# An antibody Fv against an SH3 domain, mutation by mutation

The starting design is an antibody Fv that sits, mainly through its heavy-chain loops, on an SH3 domain of human peripheral-type benzodiazepine receptor-associated protein 1. Every structure and outcome here is computed, and none is measured in the laboratory.

Target: ARIQVFLARYSYNPFEGPNENPEAELPLTAGEYIYIYGNMDEDGFFEGELMDGRRGLVPSNFVERVSD

Starting design: VH: EVQLLESGGGLVQPGGSLRLSCAASGFTLEFRLMSWVRQAPGKGLEWVSSISAIDGSTYYADSVKGRFTISRDNSKNTLYLQMNSLRAEDTAVYYCARSSSISYLFKYPRDVWGQGTTVTVSS VL: QAVLTQPASLSASPGASASLTCTLRSGFSVGGYYIYWYQQKPGSPPQYLLRYKSDSNKQQGSGVPSRFSGSKDASANAGILLISGLQSEDEADYYCMIKHGNAYVFGGGTKLTVL

Backbone model:
Amino acid sequence: ARIQVFLARYSYNPFEGPNENPEAELPLTAGEYIYIYGNMDEDGFFEGELMDGRRGLVPSNFVERVSD
Amino acid sequence: EVQLLESGGGLVQPGGSLRLSCAASGFTLEFRLMSWVRQAPGKGLEWVSSISAIDGSTYYADSVKGRFTISRDNSKNTLYLQMNSLRAEDTAVYYCARSSSISYLFKYPRDVWGQGTTVTVSS
Amino acid sequence: QAVLTQPASLSASPGASASLTCTLRSGFSVGGYYIYWYQQKPGSPPQYLLRYKSDSNKQQGSGVPSRFSGSKDASANAGILLISGLQSEDEADYYCMIKHGNAYVFGGGTKLTVL
């Protein structure tokens, strides 16, 4: 399986928005690393995993790929 | 290319059982809230059941609690509805639906519905 | 006692506007809910149109023309779907929906006829 490392550019709290199922989205802390599986979906989310193992959707505009 | 395809509907006698399937393609089902919504002939929409993304918590309409079980098999990317103790009032088209992910970060979300599968409960 | 009440039918002329109401039962305050709207044409599954909580907290679905808009009438405890510039393809059934706790509740639907 393809796994990439991204960096959160901004903090993100899915519970502050009009999310129907905020539990599906990962909360982000700016500067935190995130594992990303595969490619962006049609809604602009990645499927990802925080360093503590929580999995969920990651808004692509809040993260950036880490250069090797 | 995102699609939902229901199957498993049919004719069944009252008190019988049936399992509906909903095959998902173009997205990972585990990462989305998924629902079953039914529509009796000539009637309106009725929510039946949902399963939460990731942790898989399940929720049911009062009319089906204790009789229906929603589940998913993430390895097959498939949603199920096990229907037991079927009654005439369960006769409907059953739709599998993916809730639109409606973060304020994205302008124009699209929900996804299958074509539906018909369940008829009749003697 | 239905949680959401919609009129069974509504007719309007091409080019006119239709105002479809979705009234919440006593004990539910419209101000606290996102009101979701769906369109359904014969033989097809429903399609998401839009949701509305307030003018600063609303969202249009993909491909939904701007002539479809949401609002609320607080004095009537109702959500409203406004369709302006009615066209023949707008003839359909329209459902409102709310999320209450972990349950979803649909209205009974309104059949809109464009004549």

H: and L: mark the binder's heavy and light chains, each numbered sequentially, and unprefixed residues belong to the target. H:Arg32 and H:Arg98 face an acidic loop, Asp41 to Asp43, while H:Glu30 and H:Phe31 meet the strand carrying Arg55. CDR-H3 reaches across Tyr12, Phe45, Pro59 and Phe62, and the light chain touches Pro18 and Glu20. Each variant is compared with its parent, the best design so far, and replaces it only by ranking higher.

## H:Leu105Gln and H:Phe106Pro

In CDR-H3, H:Leu105 rests against Tyr12, Pro59 and Phe62, and H:Phe106 against Asp43, Gly44, Phe45 and Pro59. What happens with glutamine and proline in their places?

Prediction: The ranking is about level, so the parent stays. The variant has no reliable pose to explain why it tolerates losing two hydrophobic side chains.

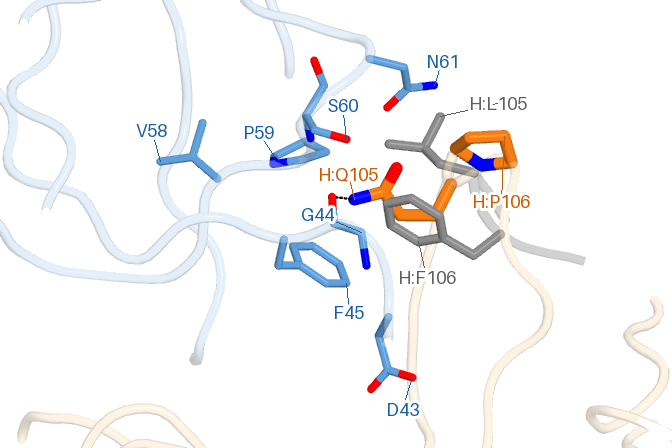
H:Leu105Gln and H:Phe106Pro near Phe45 and Pro59, with old side chains gray, new ones orange and target residues blue. Only one of the repeated predictions is pictured each time, with dashes for its possible hydrogen bonds; only those that persist from model to model count as bonds in the text.

## H:Arg32Tyr and H:Arg98Lys

H:Arg32 in CDR-H1 forms salt bridges with Asp41 and Asp43 and touches Leu57, while H:Arg98 in CDR-H3 pairs with Glu42 and Asp43. How do tyrosine and lysine compare?

Prediction: The variant ranks lower. Its pose is uncertain, but tyrosine removes a positive charge facing the acidic loop, a plausible cost. The lysine may also contribute.

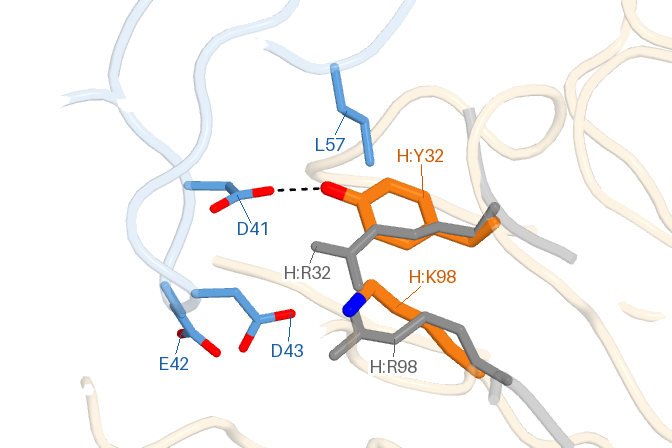
H:Arg32Tyr and H:Arg98Lys beside Asp41, Glu42 and Asp43.

## H:Leu105Gln

What if only H:Leu105, the neighbor of Tyr12, Pro59 and Phe62, becomes glutamine?

Prediction: Predicted binding is essentially unchanged, and the parent remains. The new contacts are unresolved, but this position does not seem to require a hydrophobic side chain.

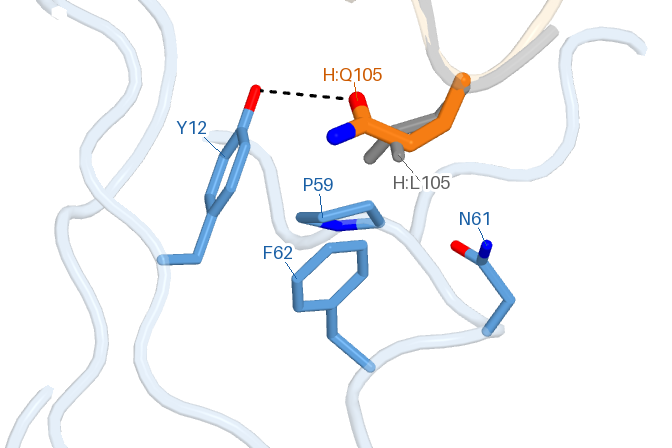
H:Leu105Gln with Tyr12, Pro59 and Phe62.

## H:Phe31Tyr and H:Ser99His

H:Phe31 in CDR-H1 lies over Glu47, Arg55, Gly56 and Leu57, whereas H:Ser99 in CDR-H3 has no stable target contact. What follows from adding a hydroxyl to one and a ring to the other?

Prediction: This pair comes out behind, without a dependable pose. The hydroxyl may be awkward to bury against the strands, or histidine may crowd its own loop.

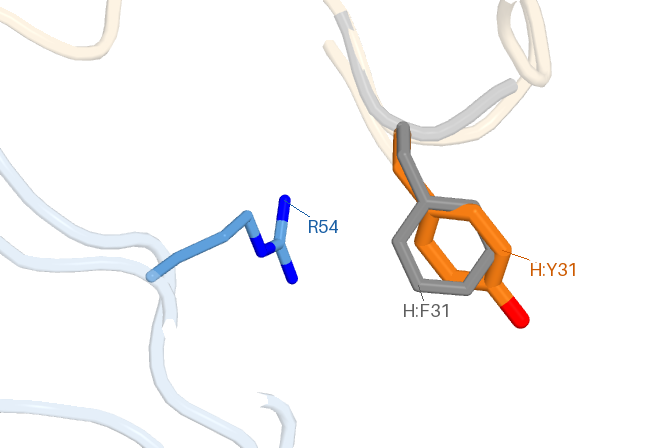
H:Phe31Tyr with Arg54, the old binder overlaid on the new pose.

## H:Ser52Val and H:Leu105Gln

H:Ser52 in CDR-H2 makes no lasting target contact, and H:Leu105 touches Tyr12, Pro59 and Phe62. How does valine fare alongside the glutamine?

Prediction: Predicted binding is reduced. Glutamine alone is neutral, so suspicion falls on valine, alone or in combination. Its branching might disturb CDR-H2, though the pose is too uncertain to tell.

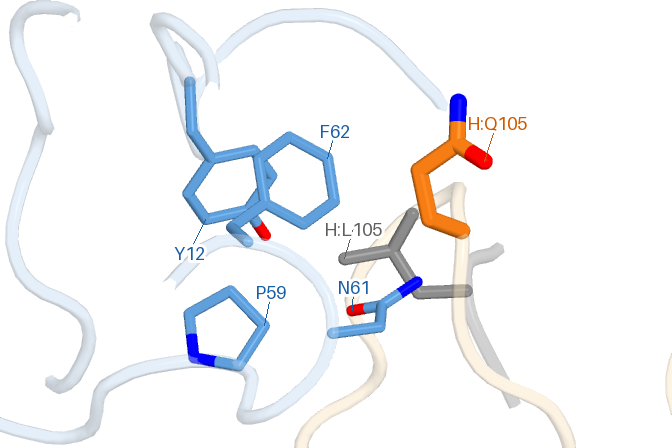
H:Leu105Gln near Tyr12, Pro59, Asn61 and Phe62.

## H:Glu30Arg and H:Ile54Lys

Arg55 forms a salt bridge with H:Glu30 in CDR-H1 and leans against H:Ile54 in CDR-H2. What if both binder residues become positive?

Prediction: The result is a predicted loss, with no clear placement. Reversing the charge of H:Glu30 probably turns attraction to Arg55 into repulsion, but neither mutation is tested alone.

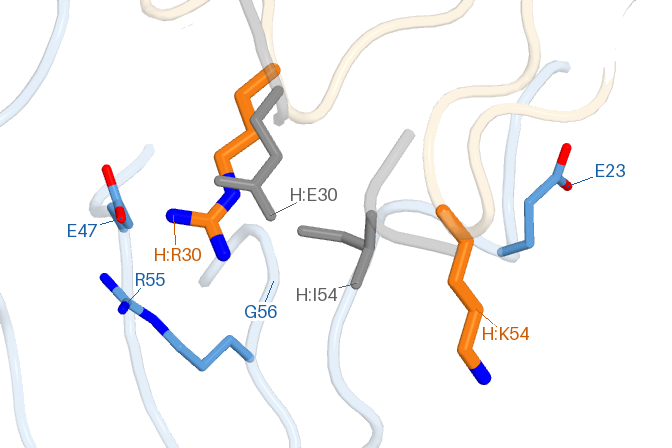
H:Glu30Arg and H:Ile54Lys with Glu23, Glu47 and Arg55.

## L:Asn57Leu

L:Asn57 in CDR-L2 only grazes Pro18. What does a nonpolar side chain of similar size do here?

Prediction: It ranks higher and becomes the parent. The leucine itself has no consistent target contact, but CDR-H3 shifts: H:Ile102 meets Pro18, H:Ser103 meets Phe45 and H:Tyr104 meets Phe62. Meanwhile H:Ser103 loses its hydrogen bond to Tyr12, and H:Leu105 leaves Tyr12 and Pro59. The benefit appears indirect.

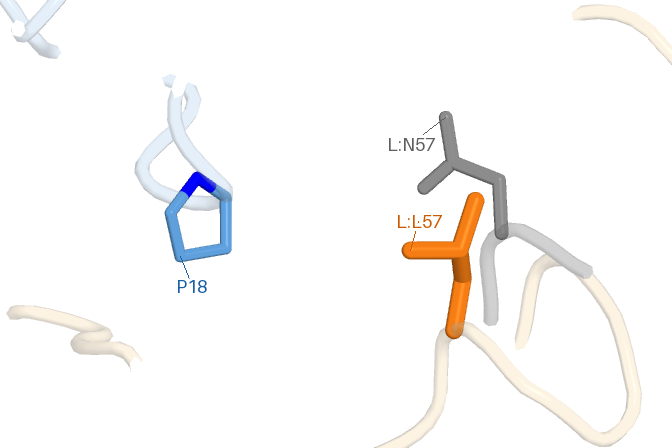
L:Asn57Leu beside Pro18.

## H:Phe31Leu and H:Arg32Tyr

H:Phe31 now covers Tyr37 as well as Glu47 and Arg55 to Leu57, and H:Arg32 engages Asp41, Asp43 and Leu57. What comes of leucine and tyrosine here?

Prediction: The variant ranks far lower and cannot be placed reliably. Losing a flat packing surface and the neighboring salt bridges together probably undermines the hold of CDR-H1.

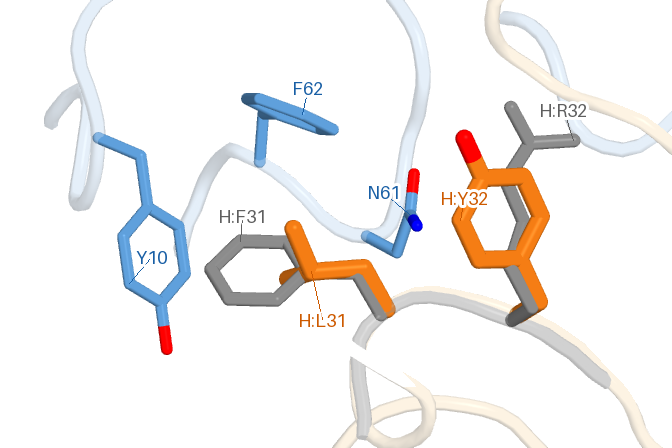
H:Phe31Leu and H:Arg32Tyr with Tyr10, Asn61 and Phe62, the old binder overlaid on the new pose.

## H:Tyr104Arg

H:Tyr104 in CDR-H3 nestles among Tyr12, Gly17, Pro18 and Phe62 and hydrogen-bonds to the Glu16 backbone. How does arginine suit this spot?

Prediction: Arginine comes out behind. Of those partners it keeps only Tyr12, and H:Ile102 moves from Pro18 to Asn19. An aromatic ring likely fits this proline and aromatic surface better than a flexible, charged chain.

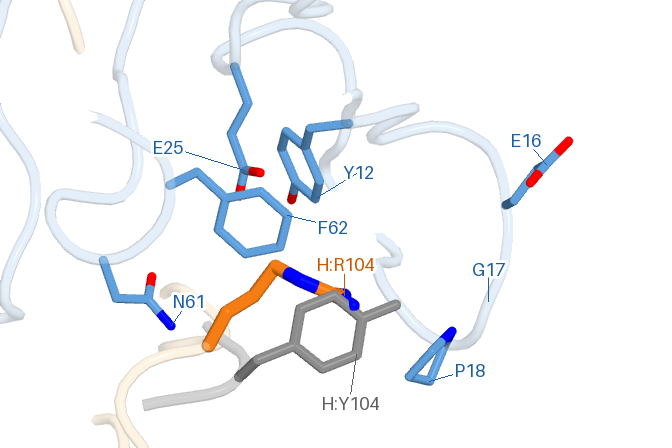
H:Tyr104Arg among Tyr12, Pro18 and Phe62.

## H:Ile54Lys and H:Ile102Ser

H:Ile54 touches Arg55, and H:Ile102 in CDR-H3 touches Pro18. What if both isoleucines give way to polar residues?

Prediction: A large predicted loss follows, and the pose is unresolved. Serine offers Pro18 little nonpolar surface, and lysine may fit poorly beside Arg55. Either or both could be responsible.

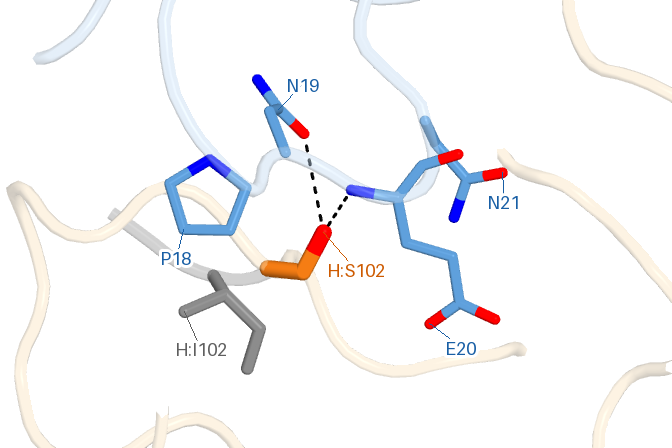
H:Ile102Ser beside the loop from Pro18 to Asn21.

## H:Ser103Trp and L:Tyr34Val

H:Ser103 sits against Phe45, and L:Tyr34 in CDR-L1 against Glu20. What happens when the first grows and the second shrinks?

Prediction: The pair ranks lower. Valine still touches Glu20, but tryptophan leaves Phe45 to lie against Pro18 and hydrogen-bond to its backbone, while H:Ile102 loses Pro18. The bulky ring may rearrange CDR-H3 unfavorably, although valine could share the blame.

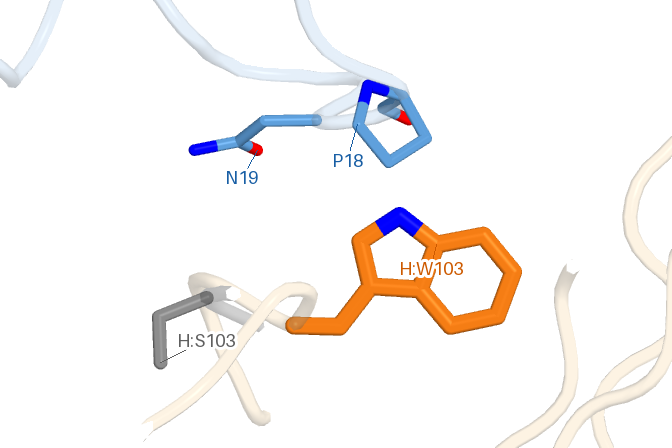
H:Ser103Trp with Pro18 and Asn19, the old binder overlaid on the new pose.

## H:Ile54Arg and H:Ser99Phe

H:Ile54 rests on Arg55, while H:Ser99 has no regular target partner. How do arginine and phenylalanine fare?

Prediction: Predicted binding is improved, and both mutations enter the parent. H:Arg54 hydrogen-bonds to the backbones of Glu23 and Arg55 and touches Ala24, while H:Phe31 loses Tyr37. Arginine's reach and multiple hydrogen-bond donors may explain the gain. H:Phe99 makes no stable target contact but could support its loop, so the credit cannot be divided.

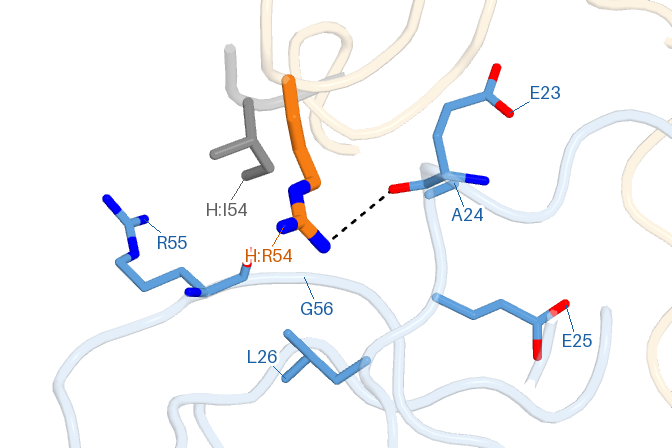
H:Ile54Arg with Glu23, Ala24 and Arg55.

## H:Phe31Leu and H:Arg32Tyr with H:Arg54 and H:Phe99 present

H:Phe31 still covers Glu47 and Arg55 to Leu57, and H:Arg32 still pairs with Asp41 and Asp43. How does this parent respond to leucine and tyrosine?

Prediction: The variant comes out far behind, again lacking a trustworthy pose. The new backbone hydrogen bonds apparently cannot substitute for these CDR-H1 contacts.

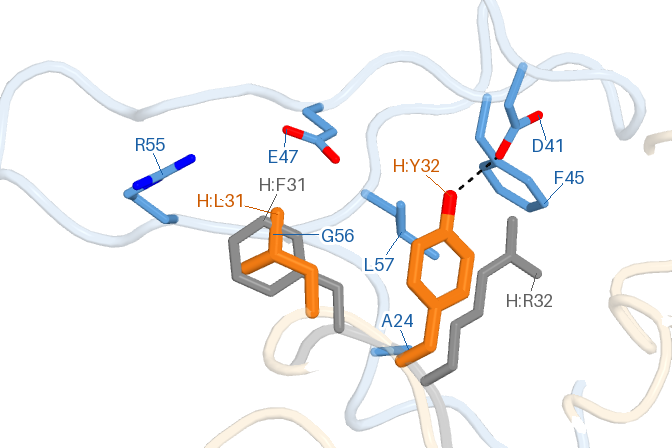
H:Phe31Leu and H:Arg32Tyr with Asp41, Glu47, Arg55 and Leu57.

## H:Ser103Gln

In this parent, H:Ser103 has no persistent target contact. What does a longer polar side chain do?

Prediction: The ranking hardly moves, and serine stays. Glutamine hydrogen-bonds to the Asp43 and Gly44 backbones and touches Gly44, Phe45 and Pro59, but H:Arg110 loses a salt bridge with Glu42. The changes may offset each other.

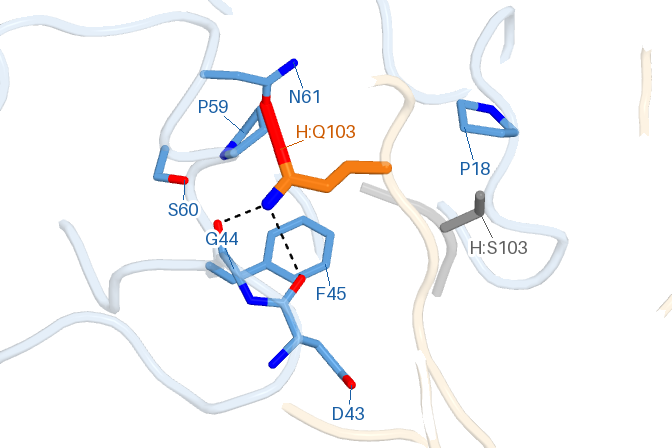
H:Ser103Gln with Asp43, Gly44, Phe45 and Pro59, the old binder overlaid on the new pose.

## L:Lys99Leu

L:Lys99 in CDR-L3 lies along Glu20 and hydrogen-bonds to its backbone and to Asn21. What changes with leucine?

Prediction: There is a slight predicted loss. Leucine keeps the packing against Glu20 but lacks the amino group for hydrogen bonding, a likely small cost. Some heavy-chain contacts also shift.

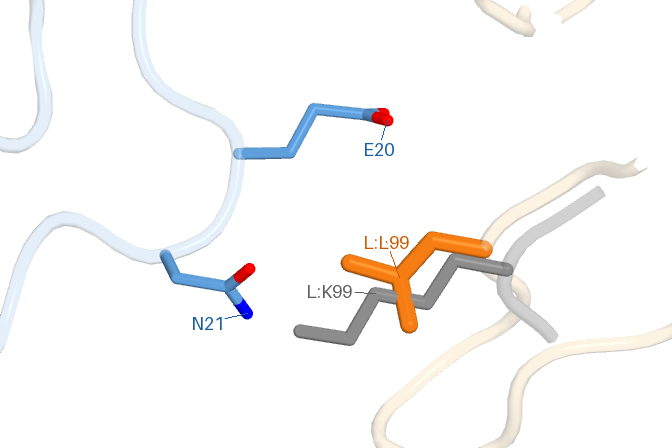
L:Lys99Leu beside Glu20 and Asn21.

## H:Leu105Gln and H:Lys107Asn

H:Leu105 now merely brushes Asn61, and H:Lys107, also in CDR-H3, has no fixed target partner. What do two neutral amides bring?

Prediction: This variant comes out ahead and becomes the parent. H:Gln105 settles against Gly44 and H:Ser103 gains a hydrogen bond to the Asp43 backbone, while H:Asn107 finds no lasting partner. The loop may seat better. Glutamine was tested alone only in an earlier parent, so neither mutation earns sole credit.

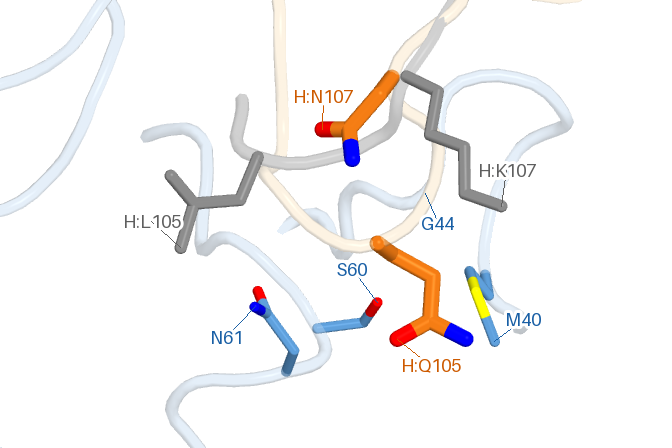
H:Leu105Gln and H:Lys107Asn with Gly44 and Asn61, the old binder overlaid on the new pose.

## H:Arg32Trp and H:Ile102Gln

H:Arg32 bridges Asp41 and Asp43 and touches Leu57. H:Ile102 rests on Pro18, its backbone hydrogen-bonded to Asn19. How do tryptophan and glutamine compare?

Prediction: Predicted binding is sharply reduced. Tryptophan lies against Phe45 and Leu57 without either salt bridge, and glutamine keeps Pro18 but loses the Asn19 bond. The missing charge pairing is a likely cause, though not isolated here.

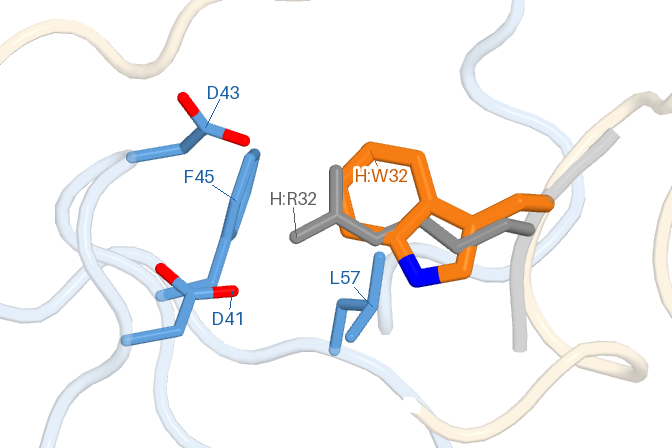
H:Arg32Trp with Asp41, Asp43, Phe45 and Leu57.

## H:Arg32Lys

H:Arg32 offers its charge to Asp41 and Asp43 and its flank to Leu57. What happens with lysine, which is also positive?

Prediction: Lysine ranks far lower. Both salt bridges survive, but the Leu57 contact goes, H:Thr28 loses its hydrogen bond to Glu47, and H:Phe31 leaves Arg55 and Gly56. Charge alone seems insufficient: arginine's length and flat guanidinium group probably help position CDR-H1.

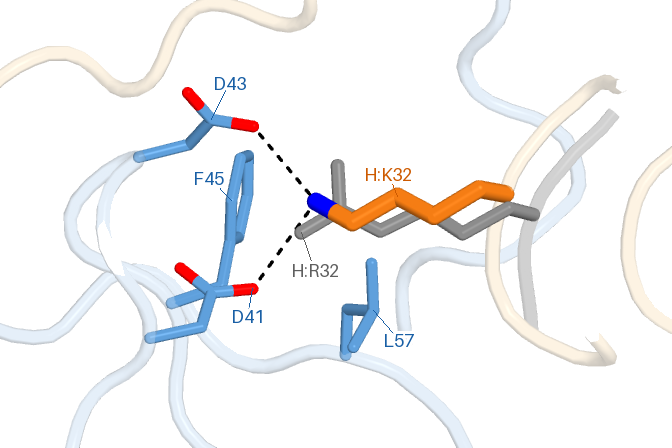
H:Arg32Lys with Asp41, Asp43 and Leu57.

## The final design

The best design carries L:Asn57Leu, H:Ile54Arg, H:Ser99Phe, H:Leu105Gln and H:Lys107Asn. It ranks far higher than the start, and its interface is predicted with moderate confidence.

Final design: VH: EVQLLESGGGLVQPGGSLRLSCAASGFTLEFRLMSWVRQAPGKGLEWVSSISARDGSTYYADSVKGRFTISRDNSKNTLYLQMNSLRAEDTAVYYCARFSSISYQFNYPRDVWGQGTTVTVSS VL: QAVLTQPASLSASPGASASLTCTLRSGFSVGGYYIYWYQQKPGSPPQYLLRYKSDSLKQQGSGVPSRFSGSKDASANAGILLISGLQSEDEADYYCMIKHGNAYVFGGGTKLTVL

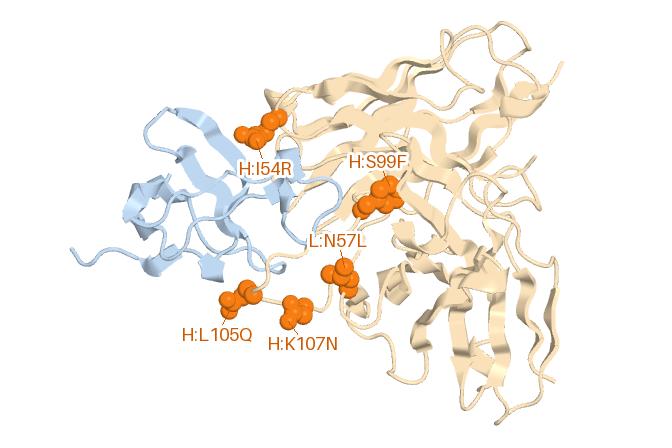
The final complex, with the target pale blue, the binder pale orange and side chains that differ from the start as orange spheres.

## What does this target want from a binder?

The predictions most clearly favor H:Arg32, which pairs with Asp41 and Asp43 while touching Leu57. They also favor aromatic H:Tyr104 against Pro18 and Phe62 and, mildly, a hydrogen-bond donor at L:99. Paired mutations suggest keeping H:Phe31 on the strands, acidic H:Glu30 opposite Arg55, H:Arg98 at the acidic loop and nonpolar H:Ile102 on Pro18.

Predicted gains come around this core: leucine at L:57, a backbone-binding arginine at H:54 together with H:Phe99, and amides at H:105 and H:107 together. H:103 accepts serine or glutamine, whereas the variant with tryptophan there falls behind. The predictions argue against replacing H:Arg32, even with lysine, against trading the H:Tyr104 ring for arginine, and against assuming that added contacts make a better design.